The target is 3-oxoacyl-ACP synthase from Bacillus, possibly just one domain of it.

Target sequence: MIQEQTKIPRPILTQDAKERIENKLLISYLGEEEVLLTYYKDGYLYKNYITVADINPLNKTITCTDVVFHNQRMFKFGDVVEVE

Starting antibody Fv, numbered sequentially along each chain: VH: EVQLVESGGGLVQPGRSLRLSCAASGFTFSNNFMHWVRQVPGKGLEWVSGILPDDYKTGYVKSVKGRFTISRDNAKNSLYLQMNSLRAEDTALYYCVKITFSLLDDDWSGSWGQGTLVTVSS VL: DIQMTQSPSTLSASVGDRVTITCRASQSIKKKLAWYQQKPGKAPKFLIYKASSLARGTPSRFSGSGDGTEFSLTISSLQPDDFATYYCLEFKLFPWTFGQGTKVEIK

Co-folded model of the target and the binder:
């Protein structure tokens, strides 16, 4: 049996959750520390271990280096659901 | 409006202690990096100590490490600097500083108090 | 700990001049450098973050450059309002370190 995942709506985050996420991203940026990033894309949640290489507060984006594959990816802050 | 009000400075003899306080308002104190920066009148700025949101991490300039302790009380919106074993070279105007890098608003700004003067002399 | 070396210590210039101030870090700080302006009797004002990004409200005559260990702040056409002391700040590591400052005096 092939299991098909059902798309979910974009999670709605409290202001406190957004602030916690921002603080953890900034600590990763300043300290070059690995974090587990959960982000929303096209109906699904994805998780990657990353370090934050850059923060752009004007565009509300972060640039991350994937811990496993070492490639860089850019994420909108609004797509980040959790940082652990 | 962000406000930072320092207190607790004064004239003390070398080897004594002082505790500086900073009352903060106009922002969410618990989410902000807070710092102490000092400046001898007519001289440059020196970062003294910093504390990340909550109790994640503290830091100190080498000349005060082991003598000064930064702390915060998020329930009282207050930042503290316990200064022990004071030396003449600790004489300065001490600023309470909010330095924030925000993804939630449009500016990376800092707010500074007016400072509290600490004079260490015989 | 990172050492920051800022130069010159004092700079005299005329209105309209192009002015450049430099900071050198003892080790790479990537782009984790900020610039502050301080006028007499006032708290410092944030000008530039991440080496080259203008803070909100910073006039466009200010620009920053650098990556790694060498950084500069440039004022393309000095205005009377720009008489001040300028500081760089590295924020890669805890402790954070200010440069020694550059006093810009208007002739």
């Amino acid at each position: 049996m092939i299991q098909e995942q059902t798309k979910i709506p974009r999670p709605i985050l409290t202001q406190d959750a957004k602030e916690r996420i921002e603080n953890k991203l900034l600590i990763s940026y300043l300290g070059e520390e690995e974090v587990l990033l959960t982000y929303y894309k096209d109906g699904y949640l994805y998780k990657n271990y990353i370090t934050v290489a850059d923060i752009n507060p004007l565009n509300k984006t972060i640039t991350c280096t994937d811990v496993v594959f070492h490639n860089q990816r850019m994420f909108k802050f609004g797509d980040v659901v959790e940082v652990e | 409006e962000v406000q930072l009000v320092e207190s607790g400075g004064g004239l003390v003899q070398p080897g004594r202690s002082l505790r500086l306080s900073c009352a903060a308002s106009g922002f969410t104190f618990s989410n902000n990096f807070m710092h102490w920066v000092r400046q001898v009148p007519g001289k440059g700025l020196e970062w003294v100590s910093g504390i990340l949101p909550d109790d994640y991490k503290t830091g100190y300039v080498k000349s005060v490490k082991g003598r000064f302790t930064i702390s915060r009380d998020n329930a009282k919106n207050s930042l503290y600097l316990q200064m022990n074993s004071l030396r003449a070279e600790d004489t300065a105007l001490y600023y309470c500083v909010k330095i924030t890098f925000s993804l939630l608003d449009d500016d990376w700004s800092g707010s500074w108090g007016q400072g509290t003067l600490v004079t260490v002399s015989s | 700990d990172i050492q920051m070396t800022q130069s010159p210590s004092t700079l005299s210039a005329s209105v309209g001049d192009r002015v450049t101030i430099t900071c050198r870090a003892s080790q790479s700080i990537k782009k984790k450098l900020a610039w502050y302006q301080q006028k007499p009797g006032k708290a410092p004002k944030f000008l530039i973050y991440k080496a080259s990004s203008l803070a909100r409200g910073t006039p466009s005559r200010f620009s920053g450059s650098g990556d790694g260990t060498e950084f500069s702040l440039t004022i393309s056409s000095l205005q009377p309002d720009d008489f001040a002391t300028y500081y760089c700040l590295e924020f890669k590591l805890f402790p954070w370190t200010f440069g020694q400052g550059t006093k810009v005096e208007i002739k």

All structures and binding effects here were computed from modelled interfaces, not measured.

The first round paired heavy-chain Ser102→Phe with light-chain Lys92→Tyr, and the variant was a far poorer predicted binder than the starting design. Ser102, in CDR-H3, had hydrogen-bonded to the target's Glu22, which phenylalanine's side chain cannot do, while Lys92 had only grazed the target. No reliable complex emerged, so the cause stayed uncertain.

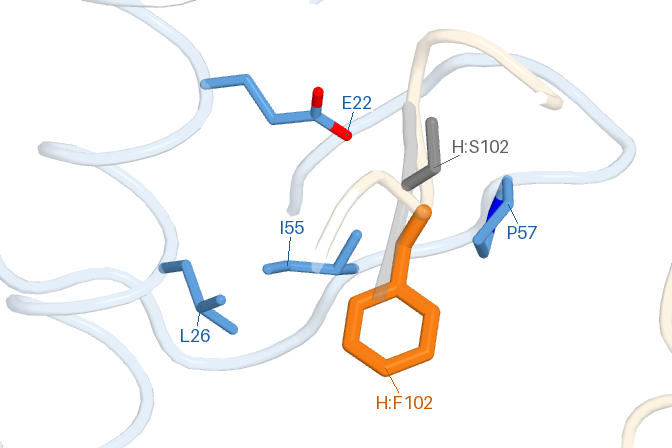
Heavy-chain Ser102→Phe near target Glu22, Leu26, Ile55 and Pro57, with the old side chain gray, the new one orange and target residues blue. Each close-up shows one of several predicted models, with close polar atoms joined by dashes; a bond that most other predictions lack is treated as absent in the text.

Round two tried heavy-chain Leu103→Phe and Asp105→Glu, which together were predicted to be neutral. Leu103 had nestled against the target's Glu22, Ile55, Lys60 and Phe77. Phenylalanine kept its backbone hydrogen bonds to Glu22 and Lys60 and traded packing on Lys60 for Pro57 and Ile62. Neither acid at 105 made lasting contact. The starting design remained the incumbent.

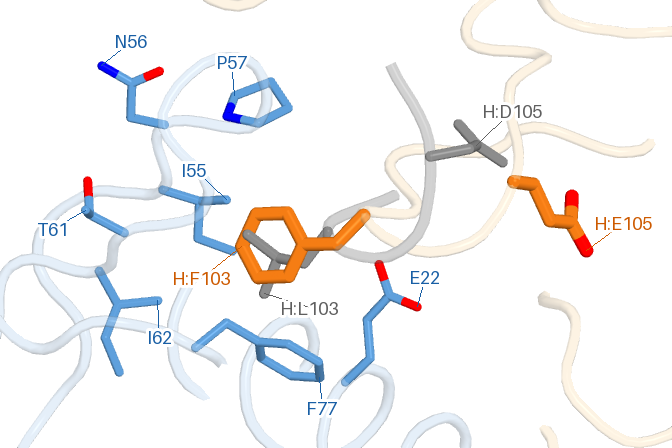
Heavy-chain Leu103→Phe and Asp105→Glu, with target Glu22, Ile55, Pro57, Ile62 and Phe77.

Heavy-chain Lys57→Arg and Asp106→Gly came next and were predicted to boost binding. Arginine preserved the CDR-H2 salt bridge to the target's Glu33. Asp106 had merely brushed the target's Lys60, and glycine lay lightly against Pro57, Leu58 and Lys60. Its flexibility may have helped CDR-H3 settle, since the loop's backbone hydrogen bonds shifted, but neither mutation was tested alone. Both passed into the new incumbent.

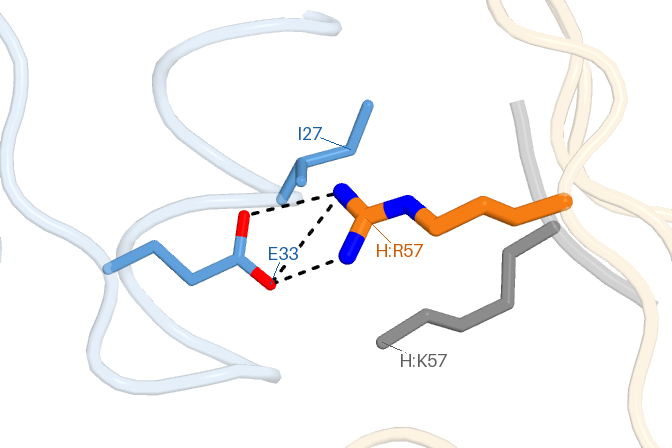
Heavy-chain Lys57→Arg beside target Ile27 and Glu33.

In round four, heavy-chain Leu103→Tyr with light-chain Lys32→Leu was predicted to be strongly deleterious. Tyrosine lost the backbone hydrogen bond to the target's Glu22 and the packing against Ile55 and Lys60, perhaps because its hydroxyl suited that greasy patch poorly. Lys32, in CDR-L1, had formed a salt bridge with the target's Glu32 and a hydrogen bond to the backbone of Tyr29. Leucine retained only the nonpolar contacts.

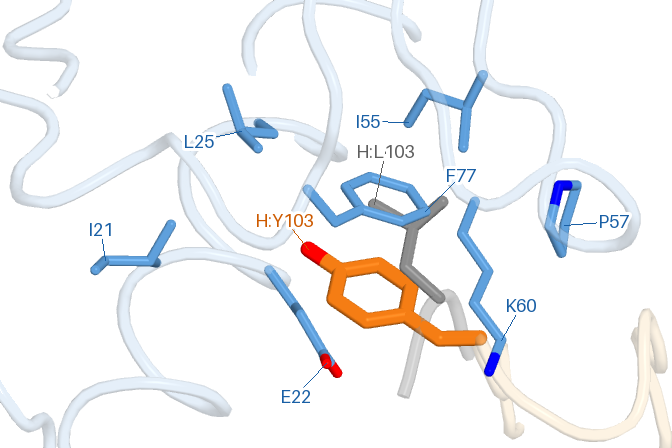
Heavy-chain Leu103→Tyr with target Glu22, Ile55, Lys60 and Phe77.

Round five combined heavy-chain Asp55→Gly, Phe101→Val and Leu103→Phe with light-chain Lys92→Arg, and it outperformed the incumbent in silico. Phe101 had rested on the target's Leu26, whereas the smaller valine also reached Glu22 and Pro57. Phe103 added target Pro57 and Ile62 to leucine's contacts, along with a backbone hydrogen bond to Lys60. Heavy-chain position 55 stayed clear of the target, and light-chain 92 remained marginal.

Because Leu103→Phe had been part of a neutral pair earlier, the gain may have depended on its new neighbors. All four mutations were carried forward.

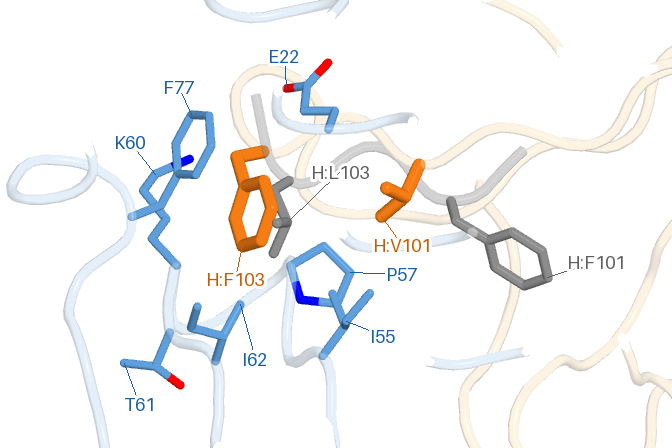
Heavy-chain Leu103→Phe and Phe101→Val among target Glu22, Ile55, Pro57, Lys60, Ile62 and Phe77.

The sixth round made the heavy-chain mutations Thr28→His, Phe33→Gly, Arg57→Asn and Gly106→Tyr, leaving the antibody much less likely to bind, by the model. Histidine gave up threonine's hydrogen bonds to the target's Asp16 and Glu19. Glycine removed the ring that had covered Leu26, Ile27 and Leu30 on a target helix, and asparagine dropped the Glu33 salt bridge. Tyr106 did meet the target's Lys60, but that evidently offered too little in return.

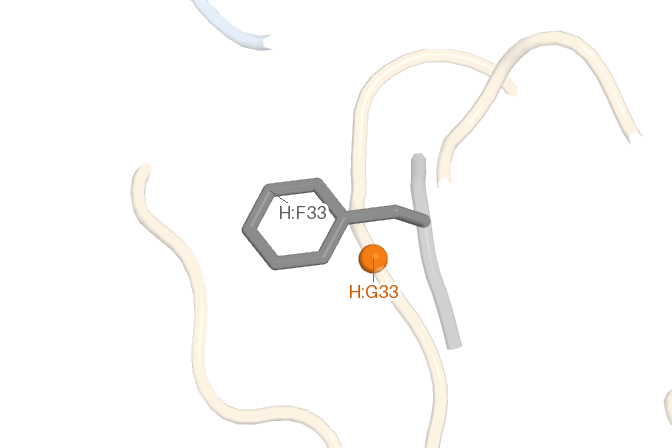
Heavy-chain Phe33→Gly, with the earlier binder superimposed on the new model and no target residue near enough to show.

Heavy-chain Thr100→Ser and light-chain Leu93→Ser, in round seven, were predicted to diminish binding. Position 100 hardly touched the target with either residue. Leu93, in CDR-L3, had lain against the target's Ile27, Leu30 and Gly31 and shared a backbone-to-backbone hydrogen bond with Leu30. Serine held none of these contacts, making it the likelier cause.

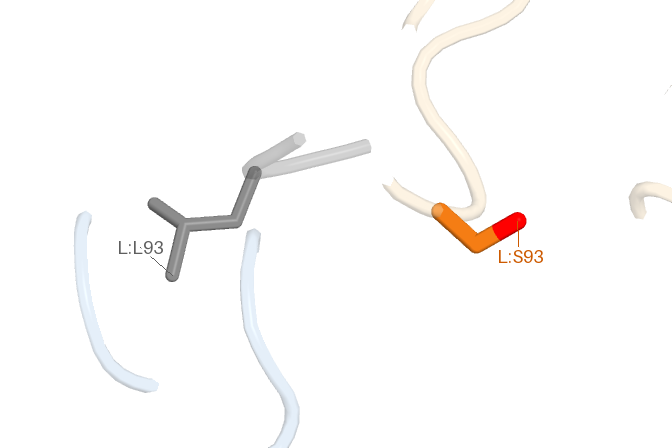
Light-chain Leu93→Ser, with the earlier binder overlaid on the new model and no target residue in range.

Round eight brought heavy-chain Asn32→Gly, Phe103→Tyr and Gly106→Leu together with light-chain Lys32→Phe. The variant underperformed badly in silico. The model could not place it with confidence, leaving no new contacts to read. Asn32 and Gly106 had made only glancing contact, but the other mutations disturbed the same positions as round four, again adding a hydroxyl at heavy-chain 103 and removing the charge that paired with the target's Glu32.

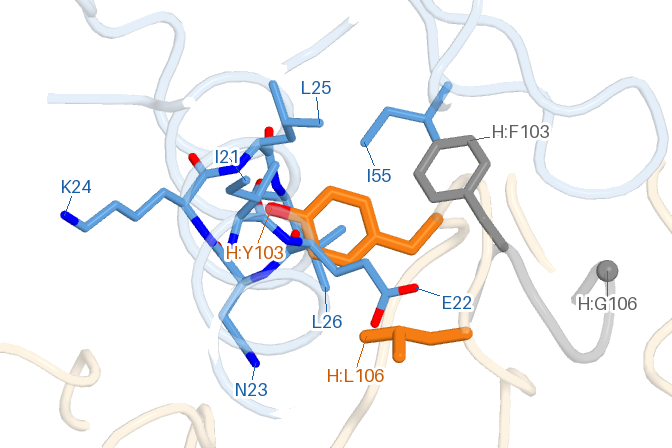
Heavy-chain Phe103→Tyr and Gly106→Leu, overlaid on the earlier complex near target Glu22, Leu25, Leu26 and Ile55.

The ninth round joined heavy-chain Ile99→Phe and Phe103→Gln to light-chain Lys31→Trp and Leu93→Glu, and was predicted to diminish binding sharply. Again the binding geometry was unresolved. Ile99 and Lys31 had been peripheral, whereas Phe103 and Leu93 had both covered hydrophobic parts of the target. Making those two polar was a plausible cause, though the added aromatic bulk could also have contributed.

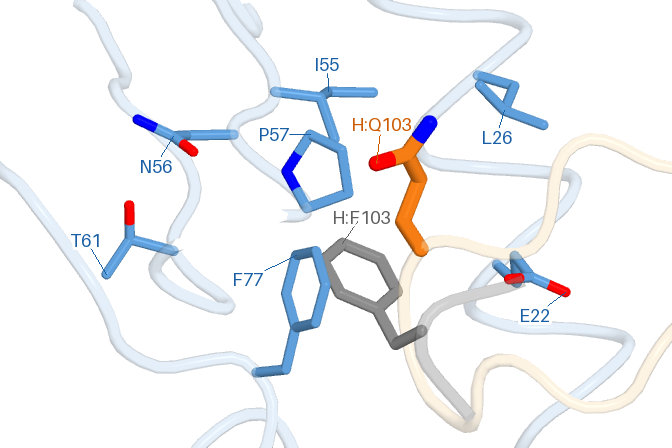
Heavy-chain Phe103→Gln with target Glu22, Ile55, Pro57 and Phe77.

Round ten tested light-chain Leu93→Glu with heavy-chain Ile99→Val and gave a poorer predicted binder. Valine sat against the target's Leu26 more firmly than isoleucine had, but glutamate lost leucine's whole hold on Ile27, Leu30 and Gly31. A carboxylate was probably ill suited to a nonpolar patch bordered by the target's Glu32 and Glu33.

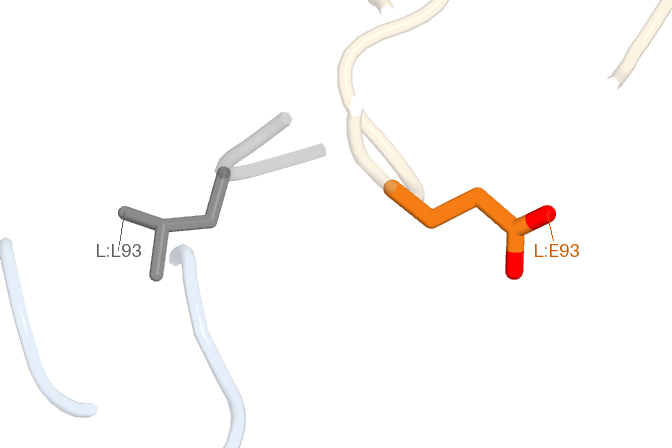
Light-chain Leu93→Glu, with the earlier binder superimposed on the new model and no target residue close enough to draw.

In round eleven, heavy-chain Gly106→Tyr plus light-chain Leu93→Asn underperformed the incumbent by a wide margin in silico. Tyrosine pressed against the target's Pro57, Leu58 and Lys60, where glycine had made scant contact. However, heavy-chain Phe103 lost its backbone hydrogen bond to Lys60, and Asn93 came away from the target helix. The extra packing may have displaced more useful interactions.

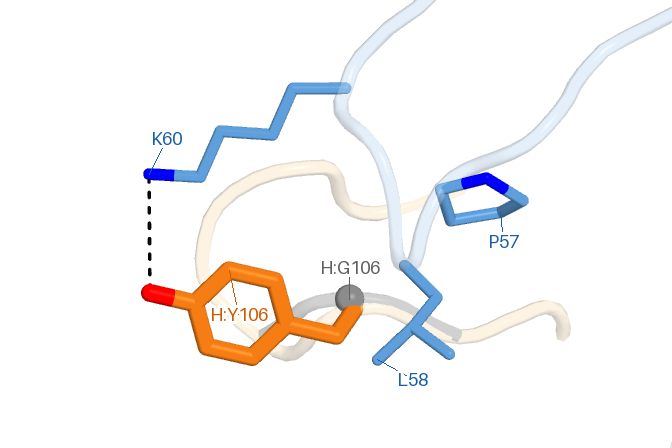
Heavy-chain Gly106→Tyr alongside target Pro57, Leu58 and Lys60.

Heavy-chain Phe103→Trp and light-chain Lys32→Leu made up round twelve, which was predicted to be highly deleterious. Tryptophan still touched the target's Glu22, Ile55 and Phe77, but lost Pro57, Lys60, Ile62 and the backbone hydrogen bonds, suggesting it was too large to sit as phenylalanine had. Leu32 stayed against the target's Tyr29 while again forfeiting lysine's salt bridge and hydrogen bond.

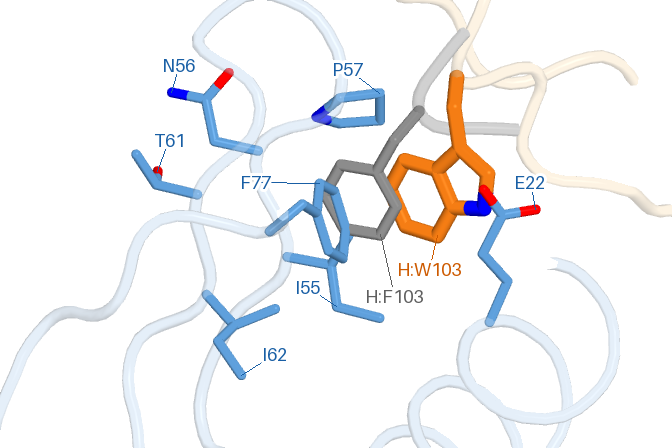
Heavy-chain Phe103→Trp amid target Glu22, Ile55, Pro57, Ile62 and Phe77.

Round thirteen changed only the light chain, with Tyr49→Gln and Leu93→Gly, and produced a much poorer predicted binder. The framework residue Tyr49 had leaned on the target's Pro57, a favorable pairing of aromatic ring and proline that glutamine did not maintain. Gly93 kept just a faint contact with the target's Leu30. A new salt bridge from light-chain Arg92 to target Glu32 did not make up the difference.

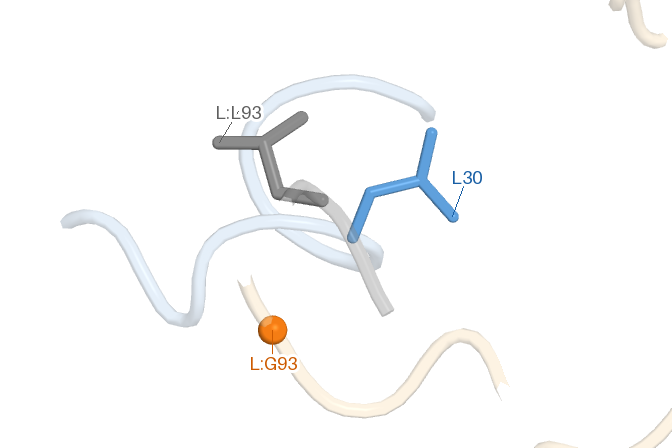
Light-chain Leu93→Gly near target Leu30, with the earlier binder overlaid on the new model.

The fourteenth round restored starting residues through heavy-chain Val101→Phe, Phe103→Leu and Gly106→Asp and light-chain Arg92→Lys. This variant was less likely to bind, by the model. Position 101 fell back to touching only the target's Leu26, and Leu103 lost Pro57, Ile62 and the hydrogen bond to Lys60. Asp106 and Lys92 stayed marginal. Heavy-chain Arg57 and Gly55 were still present, so the incumbent's advantage apparently relied on something among the reverted positions.

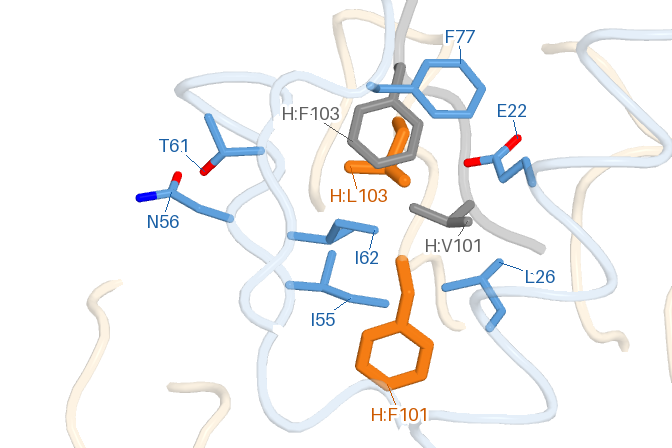
Heavy-chain Phe103→Leu and Val101→Phe with target Glu22, Leu26, Ile55, Ile62 and Phe77.

Round fifteen, heavy-chain Phe33→Val with light-chain Leu93→Gln, was predicted to be deleterious. Valine kept contact with the target's Ile27 but no longer reached Leu26 or Leu30, and glutamine found no stable partner. Both mutations withdrew hydrophobic cover from the same target helix, which probably explained the decline.

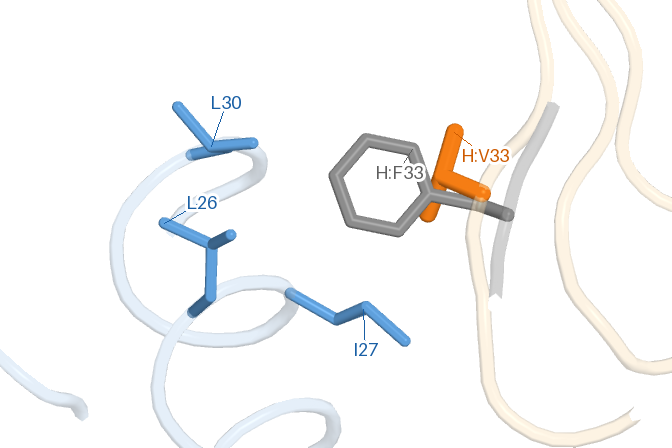
Heavy-chain Phe33→Val facing target Leu26, Ile27 and Leu30.

With heavy-chain Ser102→Ile and Gly106→Trp, round sixteen was predicted to diminish binding greatly. Position 102 only skimmed the target before and after. Tryptophan reached the target's Glu22, Ile55, Pro57 and Phe77, the surface that heavy-chain Phe103 occupied in the incumbent. Meanwhile heavy-chain Phe33, Pro53 and Val101 each lost contacts, hinting that the added bulk had shifted the antibody.

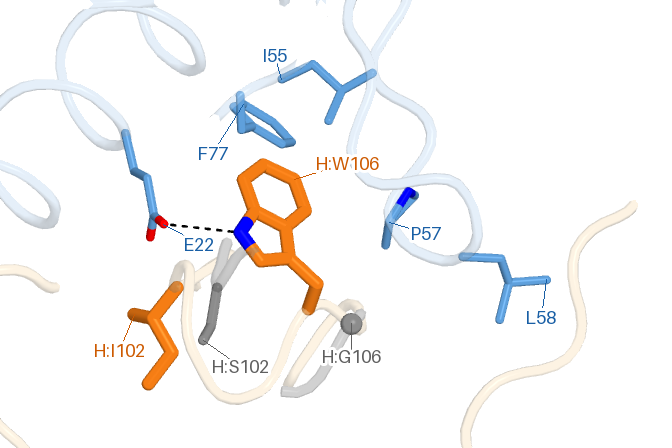
Heavy-chain Gly106→Trp and Ser102→Ile near target Glu22, Ile55, Pro57, Leu58 and Phe77.

Round seventeen combined heavy-chain Phe103→Leu, Gly106→Val and Trp108→Phe with light-chain Phe91→Tyr, and was far less likely to bind, by the model. Trp108 had spanned the target's Leu26, Tyr29, Leu30 and Pro57, and Phe91 had rested on Leu30. Shrinking one ring and adding a hydroxyl to the other may have spoiled that fit, but the model gave no trustworthy complex to check.

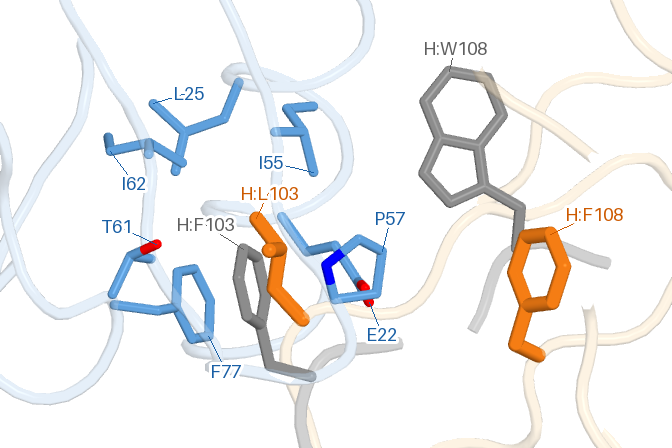
Heavy-chain Phe103→Leu and Trp108→Phe with target Glu22, Leu25, Ile55, Pro57, Ile62 and Phe77.

In round eighteen, heavy-chain Val101→Thr and Phe103→Tyr underperformed severely in silico. Each introduced a hydroxyl where a nonpolar side chain had fitted snugly. Threonine lost the target's Leu26 and Pro57 and only brushed Glu22 and Asn23, while tyrosine kept just a slight touch on Glu22. Burying polar groups there was probably too costly.

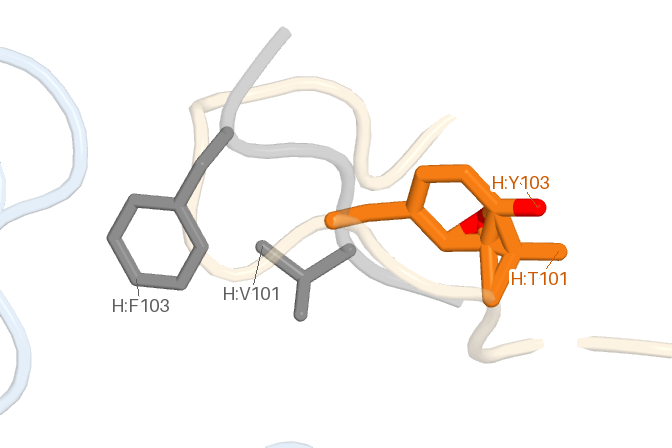
Heavy-chain Phe103→Tyr and Val101→Thr, with the earlier binder superimposed on the new model and no target residue in range.

The round-five design was therefore the best overall, a far better predicted binder than the start, with a confidently modelled interface. It carried heavy-chain Asp55→Gly, Lys57→Arg, Phe101→Val, Leu103→Phe and Asp106→Gly, plus light-chain Lys92→Arg.

Final sequence: VH: EVQLVESGGGLVQPGRSLRLSCAASGFTFSNNFMHWVRQVPGKGLEWVSGILPDGYRTGYVKSVKGRFTISRDNAKNSLYLQMNSLRAEDTALYYCVKITVSFLDGDWSGSWGQGTLVTVSS VL: DIQMTQSPSTLSASVGDRVTITCRASQSIKKKLAWYQQKPGKAPKFLIYKASSLARGTPSRFSGSGDGTEFSLTISSLQPDDFATYYCLEFRLFPWTFGQGTKVEIK

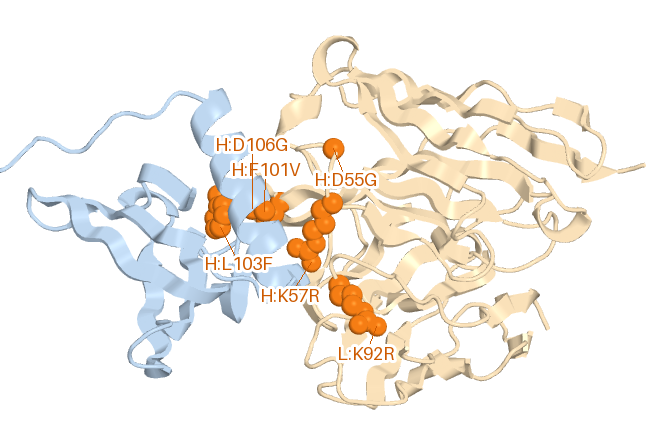
The final complex, with the target pale blue, the binder pale orange and side chains that differ from the start as orange spheres.

For this target, the predictions favored well-fitted hydrophobic side chains on two adjoining surfaces. The target helix bearing Leu26, Ile27 and Leu30 was covered by heavy-chain Phe33 and Trp108 and light-chain Phe91 and Leu93. The patch around target Ile55, Pro57, Ile62 and Phe77 took phenylalanine at heavy-chain 103, with leucine a workable alternative. A compact heavy-chain Val101 bridged the two surfaces, and light-chain Tyr49 added a ring against Pro57.

Around that core, the predictions favored positive charges facing the target's acids: heavy-chain Arg57 for Glu33, light-chain Lys30 and Lys32 for Glu32, and light-chain Lys50 for Asp54. Heavy-chain Thr28 supplied hydrogen bonds to target Asp16 and Glu19.

Since mutations always came in groups, the warnings rest on recurring patterns. The predictions argued against polar or larger residues at heavy-chain 103, bulk at heavy-chain 102 or 106, smaller residues at heavy-chain 33, loss of the charge at light-chain 32, and polar residues or glycine in place of light-chain Leu93.